# A minibinder against a tax1-binding protein 3-like target

The target is tax1-binding protein 3-like isoform X1, from Deuterostomia; the sequence shown may be just one domain. The site is a long helix with neighbouring strands and loops, and the starting binder is a helical protein of 66 residues.

Target: MTSMLDPATGVPFIEVNVYKDGTRLGFSVAGGIDQDSAKNPFVKNDQGIFVSKIAPEGPAASAGLQVADKILEVNGYDLTMATHRHAVKILTKEKYTMLKMKILQLYDSMTVLRMIKSTIQEKALTSASMHKCGANSWMY

Starting binder: MSEAERIFRGFKEKLREMKEEGKSRSEIKQFMFEFWQRIKKMDGLDWEPAMKILDEDDDDLELFLD

All structures and outcomes here come from computational prediction rather than measurement, so real binding may differ. Each candidate carries substitutions in the best binder so far, called the parent, and is compared with it.

## The target helix around Lys117 and Ile120

The first candidate changes phenylalanine 8 to glutamine, isoleucine 39 to methionine and glutamate 62 to aspartate. It probably binds far less strongly, according to the prediction. In the parent, Phe8 rests on target Ile120, Ile39 on target Ile116, Thr119 and Ile120, and Glu62 on target Met110. The candidate cannot be placed reliably on the target, so its contacts cannot explain the drop. The starting binder remains the parent.

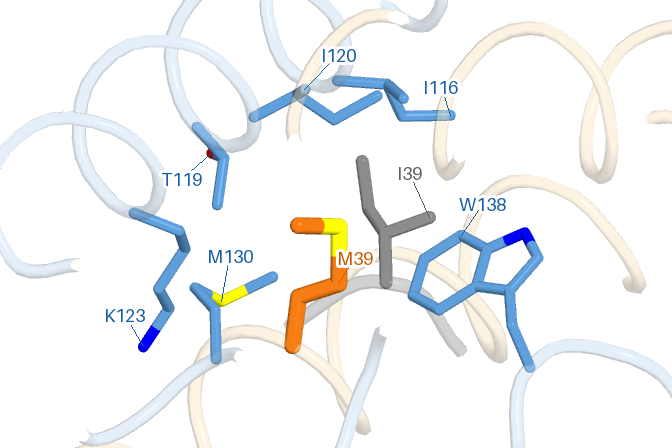
Isoleucine 39 to methionine near target Ile116, Thr119, Ile120 and Lys123, with the old side chain gray, the new one orange and target residues blue. The close-ups each come from a single predicted structure, whose polar contacts are dashed; a bond that most other predictions lack is treated as absent in the text.

With aspartate 46 to serine, aspartate 55 to asparagine and aspartate 58 to leucine, predicted binding remains comparable. Both salt bridges to target Lys117 disappear. Asn55 only brushes that lysine, while Leu58 lies against it and target Leu113, so nonpolar contact may make up for the lost charge pairing. Position 46 stays peripheral, and the parent stands.

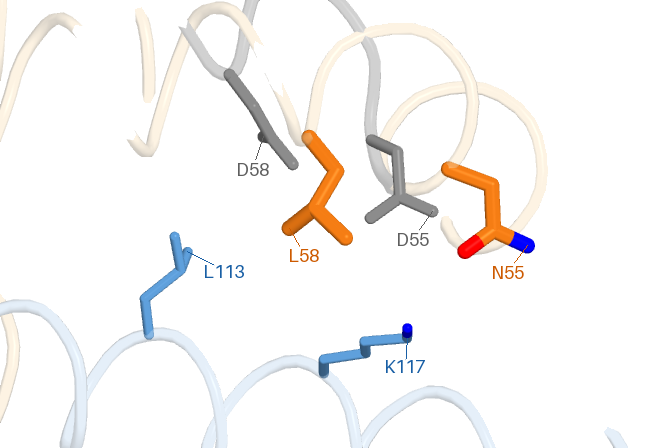
Aspartate 58 to leucine and aspartate 55 to asparagine, with target Leu113 and Lys117.

Next come phenylalanine 8 to alanine, arginine 25 to lysine and aspartate 58 to glycine. This candidate is expected to bind the target about as well as the parent, which is kept. Ala8 no longer reaches target Ile120, Gly58 cannot form a salt bridge with target Lys117, and Lys25 just grazes target Ser109. Neither lost contact appears essential.

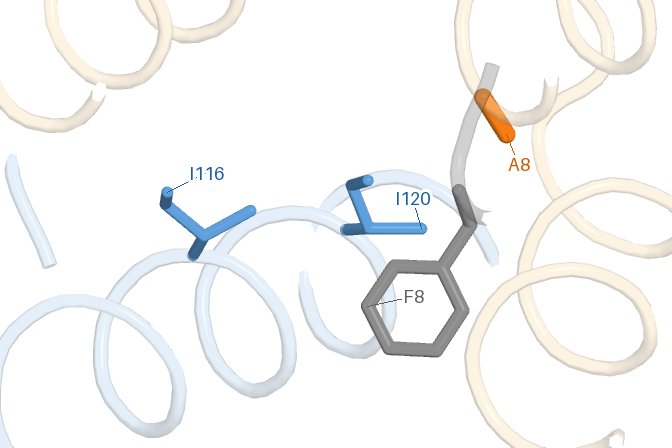
Phenylalanine 8 to alanine, with target Ile116 and Ile120.

## Along the target helix, from Ser109 to Ser127

The model says that phenylalanine 8 to isoleucine, tryptophan 36 to leucine and methionine 51 to leucine together strengthen the interface. Ile8 keeps the contact with target Ile120, and Leu51 those with target Gln121 and Ala124. Leu36 still covers target Met115 and Ile116, and packs against target Thr119 where tryptophan made a hydrogen bond. Compact aliphatic side chains may fit this largely nonpolar surface more closely, though none can be credited alone. This candidate becomes the parent.

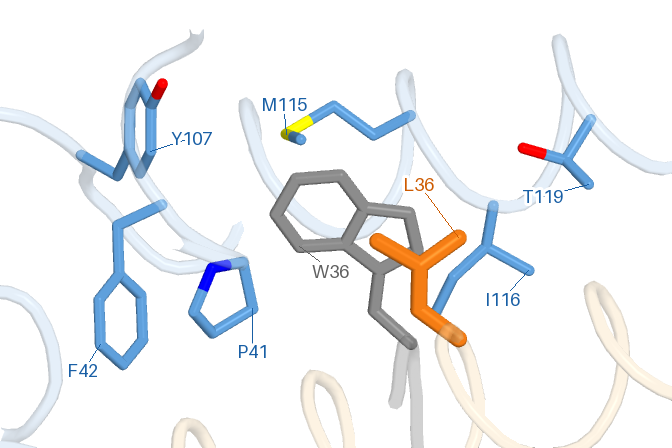
Tryptophan 36 to leucine, with target Met115, Ile116 and Thr119.

A candidate with serine 26 to histidine, tryptophan 47 to methionine and glutamate 62 to isoleucine underperforms the parent in predicted binding and is dropped. Position 26 shifts from target Gln66 to Ala61. Met47 retains target Ile120, Lys123 and Ala124, and Ile62 retains target Met110, but the binder's Leu45 loses its backbone hydrogen bond to target Ser127. A flexible methionine may cover this end of the helix less well than a flat ring.

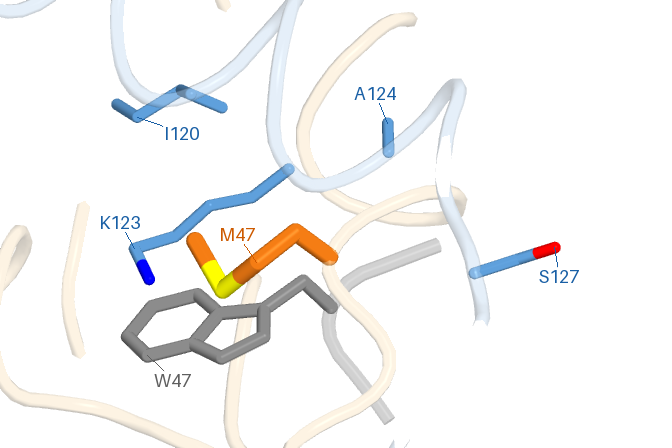
Tryptophan 47 to methionine, with target Ile120, Lys123, Ala124 and Ser127.

The variant with lysine 40 to arginine, tryptophan 47 to phenylalanine and proline 49 to glutamate probably binds as strongly in the model. Arg40 adds a hydrogen bond to the backbone of target Pro41, Phe47 keeps tryptophan's partners, and Glu49 stays off the interface. Leu45 again loses its bond to target Ser127, so that loss alone is unlikely to explain the previous result. The parent is unchanged.

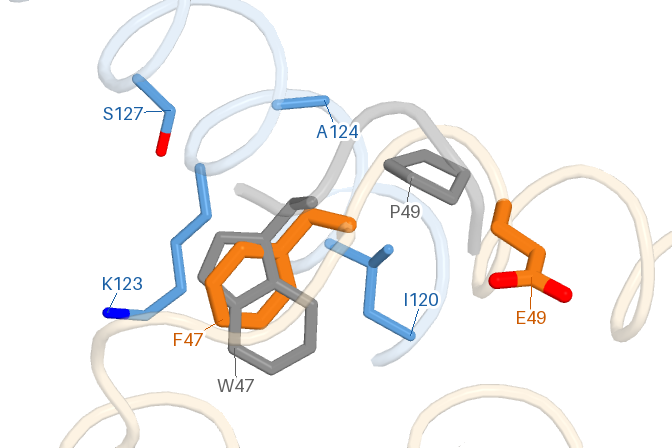
Tryptophan 47 to phenylalanine and proline 49 to glutamate, with target Ile120, Lys123, Ala124 and Ser127.

After methionine 32 to phenylalanine, leucine 36 to isoleucine and leucine 65 to aspartate, computed binding deteriorates. Phe32 keeps target Val112 and Ile116 but gives up Ser109 and Leu113, and Ile36 loses target Thr119. Asp65 leaves the patch of target Ser109, Met110 and Leu113 that leucine covered, plausibly because a carboxylate suits this mostly nonpolar surface poorly. None of these is kept.

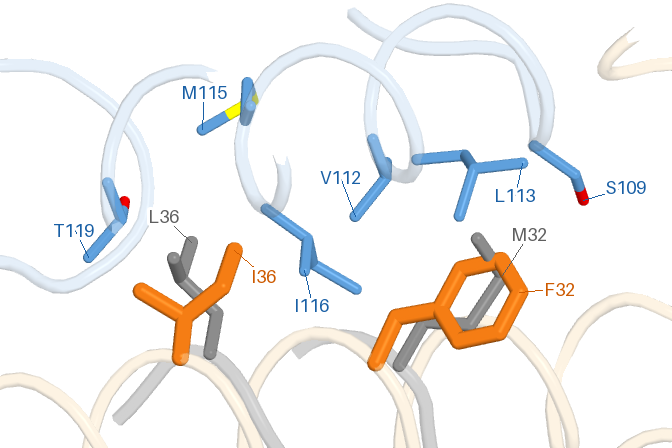
Methionine 32 to phenylalanine and leucine 36 to isoleucine, with target Ser109, Val112, Leu113, Ile116 and Thr119.

Changing phenylalanine 11 to valine, serine 26 to asparagine and leucine 51 to tyrosine gives a candidate predicted to bind the target worse. Asn26 gains hydrogen bonds to the backbone of target Leu65 and Val67, while the binder's Gln30 loses one to target Ile54. Tyr51 moves from target Ala124 toward Lys117 and Ile120. Val11 falls short of target Leu113 and Ile116, a loss that may outweigh the new bonds. The parent stays.

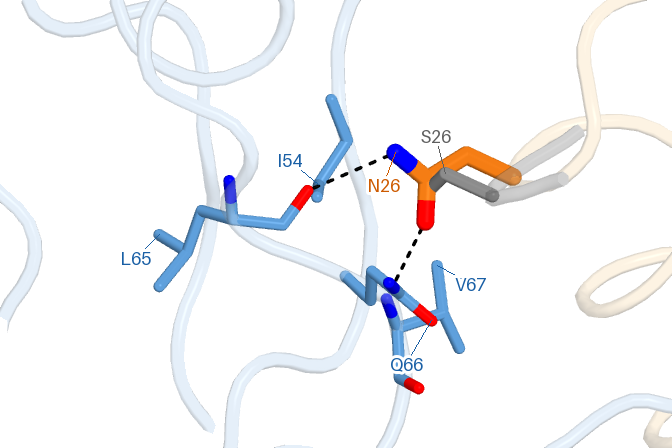
Serine 26 to asparagine, with target Ile54, Leu65, Gln66 and Val67.

## The target loop at Pro41 and Phe42

According to the model, glutamine 37 to phenylalanine with lysine 40 to arginine strengthens the interface. Gln37 only skimmed target Pro41, whereas Phe37 lies against both Pro41 and Phe42, rings that suit an aromatic partner. Position 40 trades a backbone hydrogen bond with target Lys123 for a bond to the backbone of target Pro41. Arg40 appeared earlier without a gain, which points toward Phe37, although that candidate carried other changes. Both substitutions enter the parent.

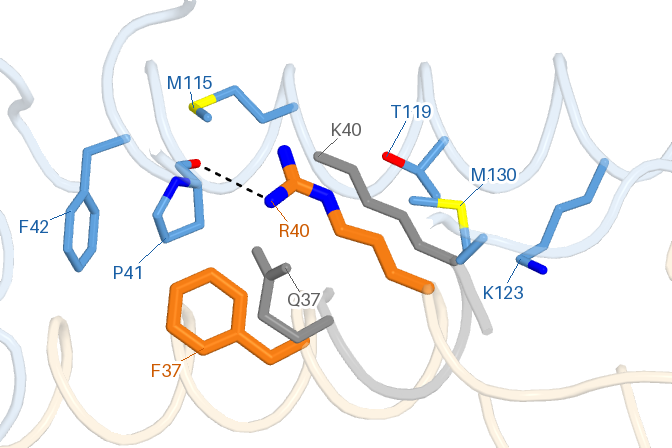
Lysine 40 to arginine and glutamine 37 to phenylalanine, with target Pro41, Phe42, Thr119 and Lys123.

With phenylalanine 33 to tyrosine and aspartate 66 to phenylalanine, modelled binding underperforms the parent's. Tyr33 keeps target Phe42, Val67, Ala68 and Val112 but loses Tyr107; its hydroxyl may be awkward in this hydrophobic pocket. Phe66 firms up a marginal contact with target Met110, yet the pair is not carried forward.

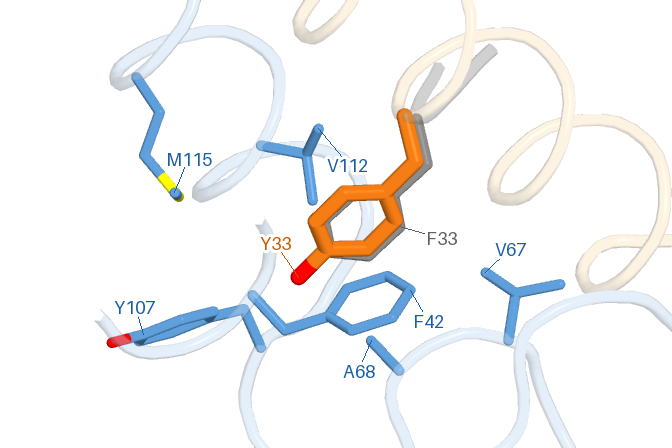
Phenylalanine 33 to tyrosine, with target Phe42, Val67, Ala68, Tyr107 and Val112.

## The target helix from Leu113 to Ala124

The candidate combining arginine 25 to lysine, tryptophan 47 to phenylalanine and aspartate 58 to glutamate probably binds as strongly, by prediction. Position 25 stays marginal, and Phe47 again covers target Ile120, Lys123 and Ala124, suggesting that the smaller ring suffices. Glu58 preserves a salt bridge to target Lys117, while Asp55 loses its own. The parent is retained.

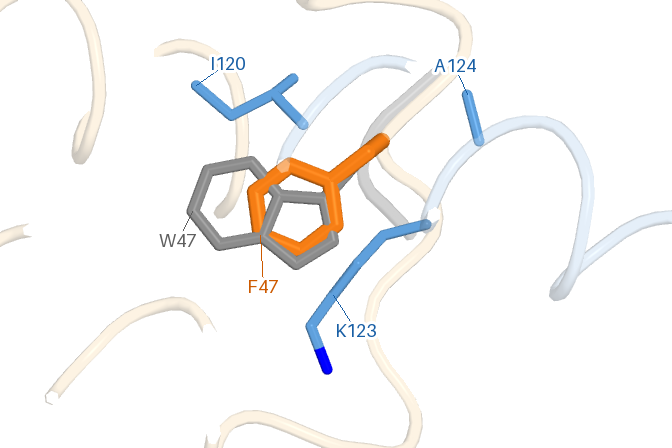
Tryptophan 47 to phenylalanine, with target Ile120, Lys123 and Ala124.

Predicted binding deteriorates after phenylalanine 11 to leucine and leucine 36 to histidine. Leu11 loses target Leu113 and scarcely reaches Ile116. His36 keeps leucine's partners and adds a hydrogen bond to target Thr119, but it puts a polar ring against target Met115 and Ile116. Either change could be responsible, and both are discarded.

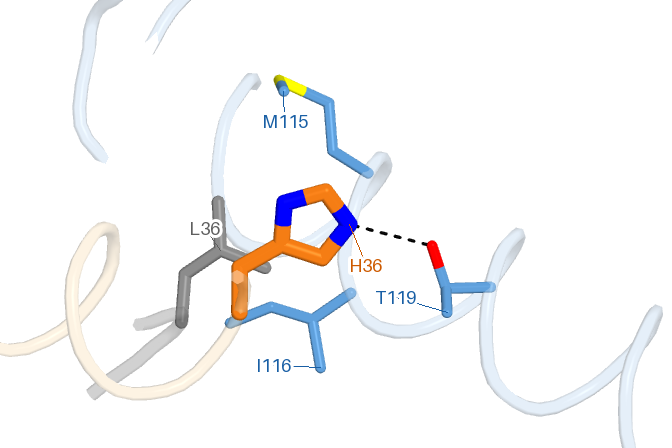
Leucine 36 to histidine, with target Met115, Ile116 and Thr119.

The variant with phenylalanine 11 to isoleucine, serine 26 to arginine and leucine 36 to isoleucine is expected to bind the target much worse. Ile11 has no lasting target contact, so aliphatic replacements seem consistently to lack phenylalanine's reach. Arg26 touches target Ala61 and Gln66 but forfeits serine's hydrogen bond to the backbone of target Leu65. Ile36 again misses target Thr119. These losses may add up, and the parent stands.

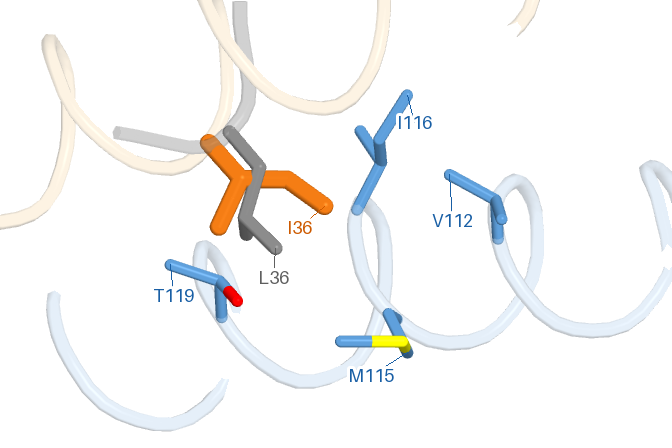
Leucine 36 to isoleucine, with target Val112, Met115, Ile116 and Thr119.

The model finds that arginine 40 to methionine with aspartate 66 to tyrosine weakens the interface. Methionine's side chain cannot donate a hydrogen bond to the backbone of target Pro41, and it only brushes target Thr119 and Lys123. Tyr66 loses even the faint contact with target Met110. The missing bond is a plausible cause, and neither substitution is kept.

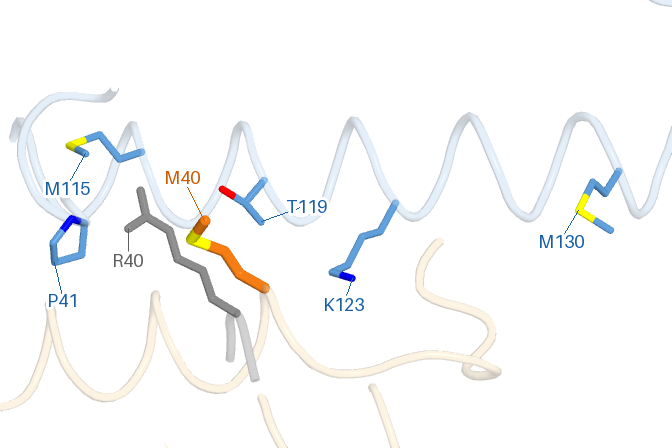
Arginine 40 to methionine, with target Pro41, Thr119 and Lys123.

With phenylalanine 35 to leucine and arginine 40 to asparagine, computed binding again falls below the parent's, and the candidate is set aside. Leu35 still meets target Ile116. Asn40 can donate hydrogen bonds but appears too short to reach target Pro41, suggesting that this position needs length as well as a donor.

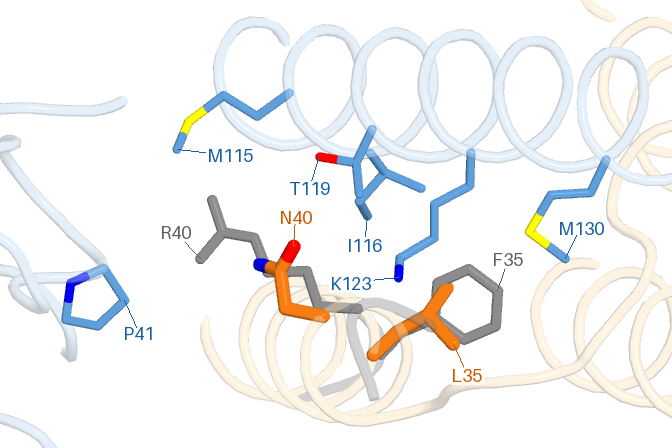
Arginine 40 to asparagine and phenylalanine 35 to leucine, with target Pro41, Ile116, Thr119 and Lys123.

## Around target Tyr107 and Met110

The candidate with lysine 29 to phenylalanine, phenylalanine 33 to tryptophan and glutamate 62 to methionine probably binds more strongly in the model. Phe29 gives up hydrogen bonds to target Gln66 and the Tyr107 backbone, and instead spreads over target Gln66, Tyr107, Asp108, Ser109 and Val112. Trp33 keeps all of phenylalanine's partners and adds target Met115. Met62 offers target Met110 a nonpolar neighbour. Broader packing may explain the shared gain, and this becomes the parent.

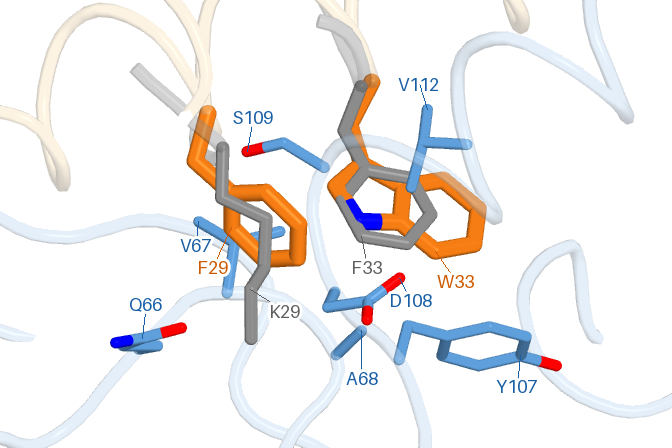
Phenylalanine 33 to tryptophan and lysine 29 to phenylalanine, with target Gln66, Val67, Ala68, Tyr107, Ser109 and Val112.

After glutamate 27 to lysine, leucine 36 to methionine and leucine 65 to alanine, predicted binding deteriorates sharply. Lys27 nearly loses target Pro56. Met36 keeps target Met115 and Ile116, but the nearby binder residue Ile39 comes away from target Ile116 and Ile120. Ala65 leaves target Ser109 and hardly reaches Met110. Thinner packing along the helix is a likely cause, and the parent is kept.

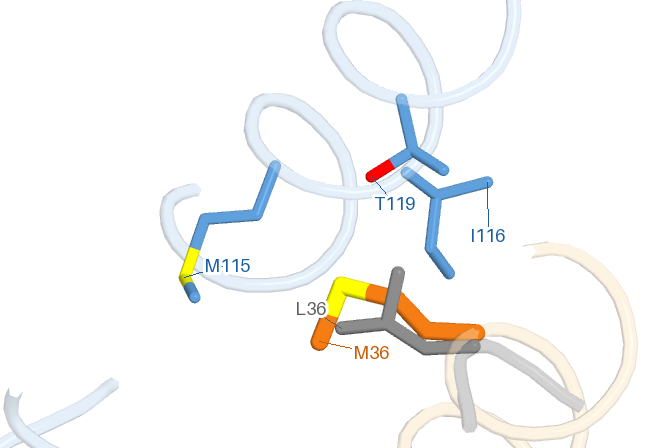
Leucine 36 to methionine, with target Met115, Ile116 and Thr119.

## The whole interface

The best design is that parent, carrying Ile8, Phe29, Trp33, Leu36, Phe37, Arg40, Leu51 and Met62. Its modelled interface is confident, and it is predicted to bind far better than the starting binder.

Final binder: MSEAERIIRGFKEKLREMKEEGKSRSEIFQFMWEFLFRIRKMDGLDWEPALKILDEDDDDLMLFLD

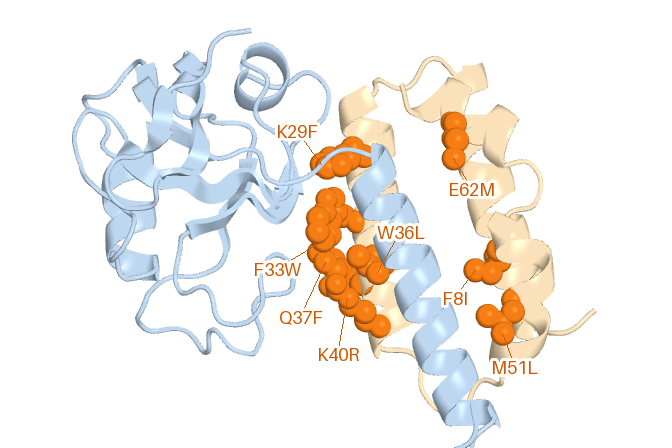
The final complex, with the target pale blue, the binder pale orange and the side chains that differ from the start as orange spheres.

The predictions favor broad nonpolar coverage of the target helix from Met110 to Ala124, supplied by the binder's Phe11, Met32, Leu36, Ile39, Leu51, Leu65 and a tryptophan or phenylalanine at 47. They also favor aromatics beside that helix: Phe29 against target Tyr107 and Val112, Trp33 in the pocket formed by target Phe42, Val67 and Ala68, and Phe37 on target Pro41 and Phe42. Binder position 40 appears to need a long donor such as arginine for the backbone of target Pro41. Binder position 8 and the salt bridges to target Lys117 seem more forgiving.

In the binder, the predictions argue against aliphatic residues at 11, anything larger than serine at 26, tyrosine at 33, replacing leucine at 36, small or charged residues at 65, and aromatics at 66. Because substitutions always came in groups, each of these preferences is an inference.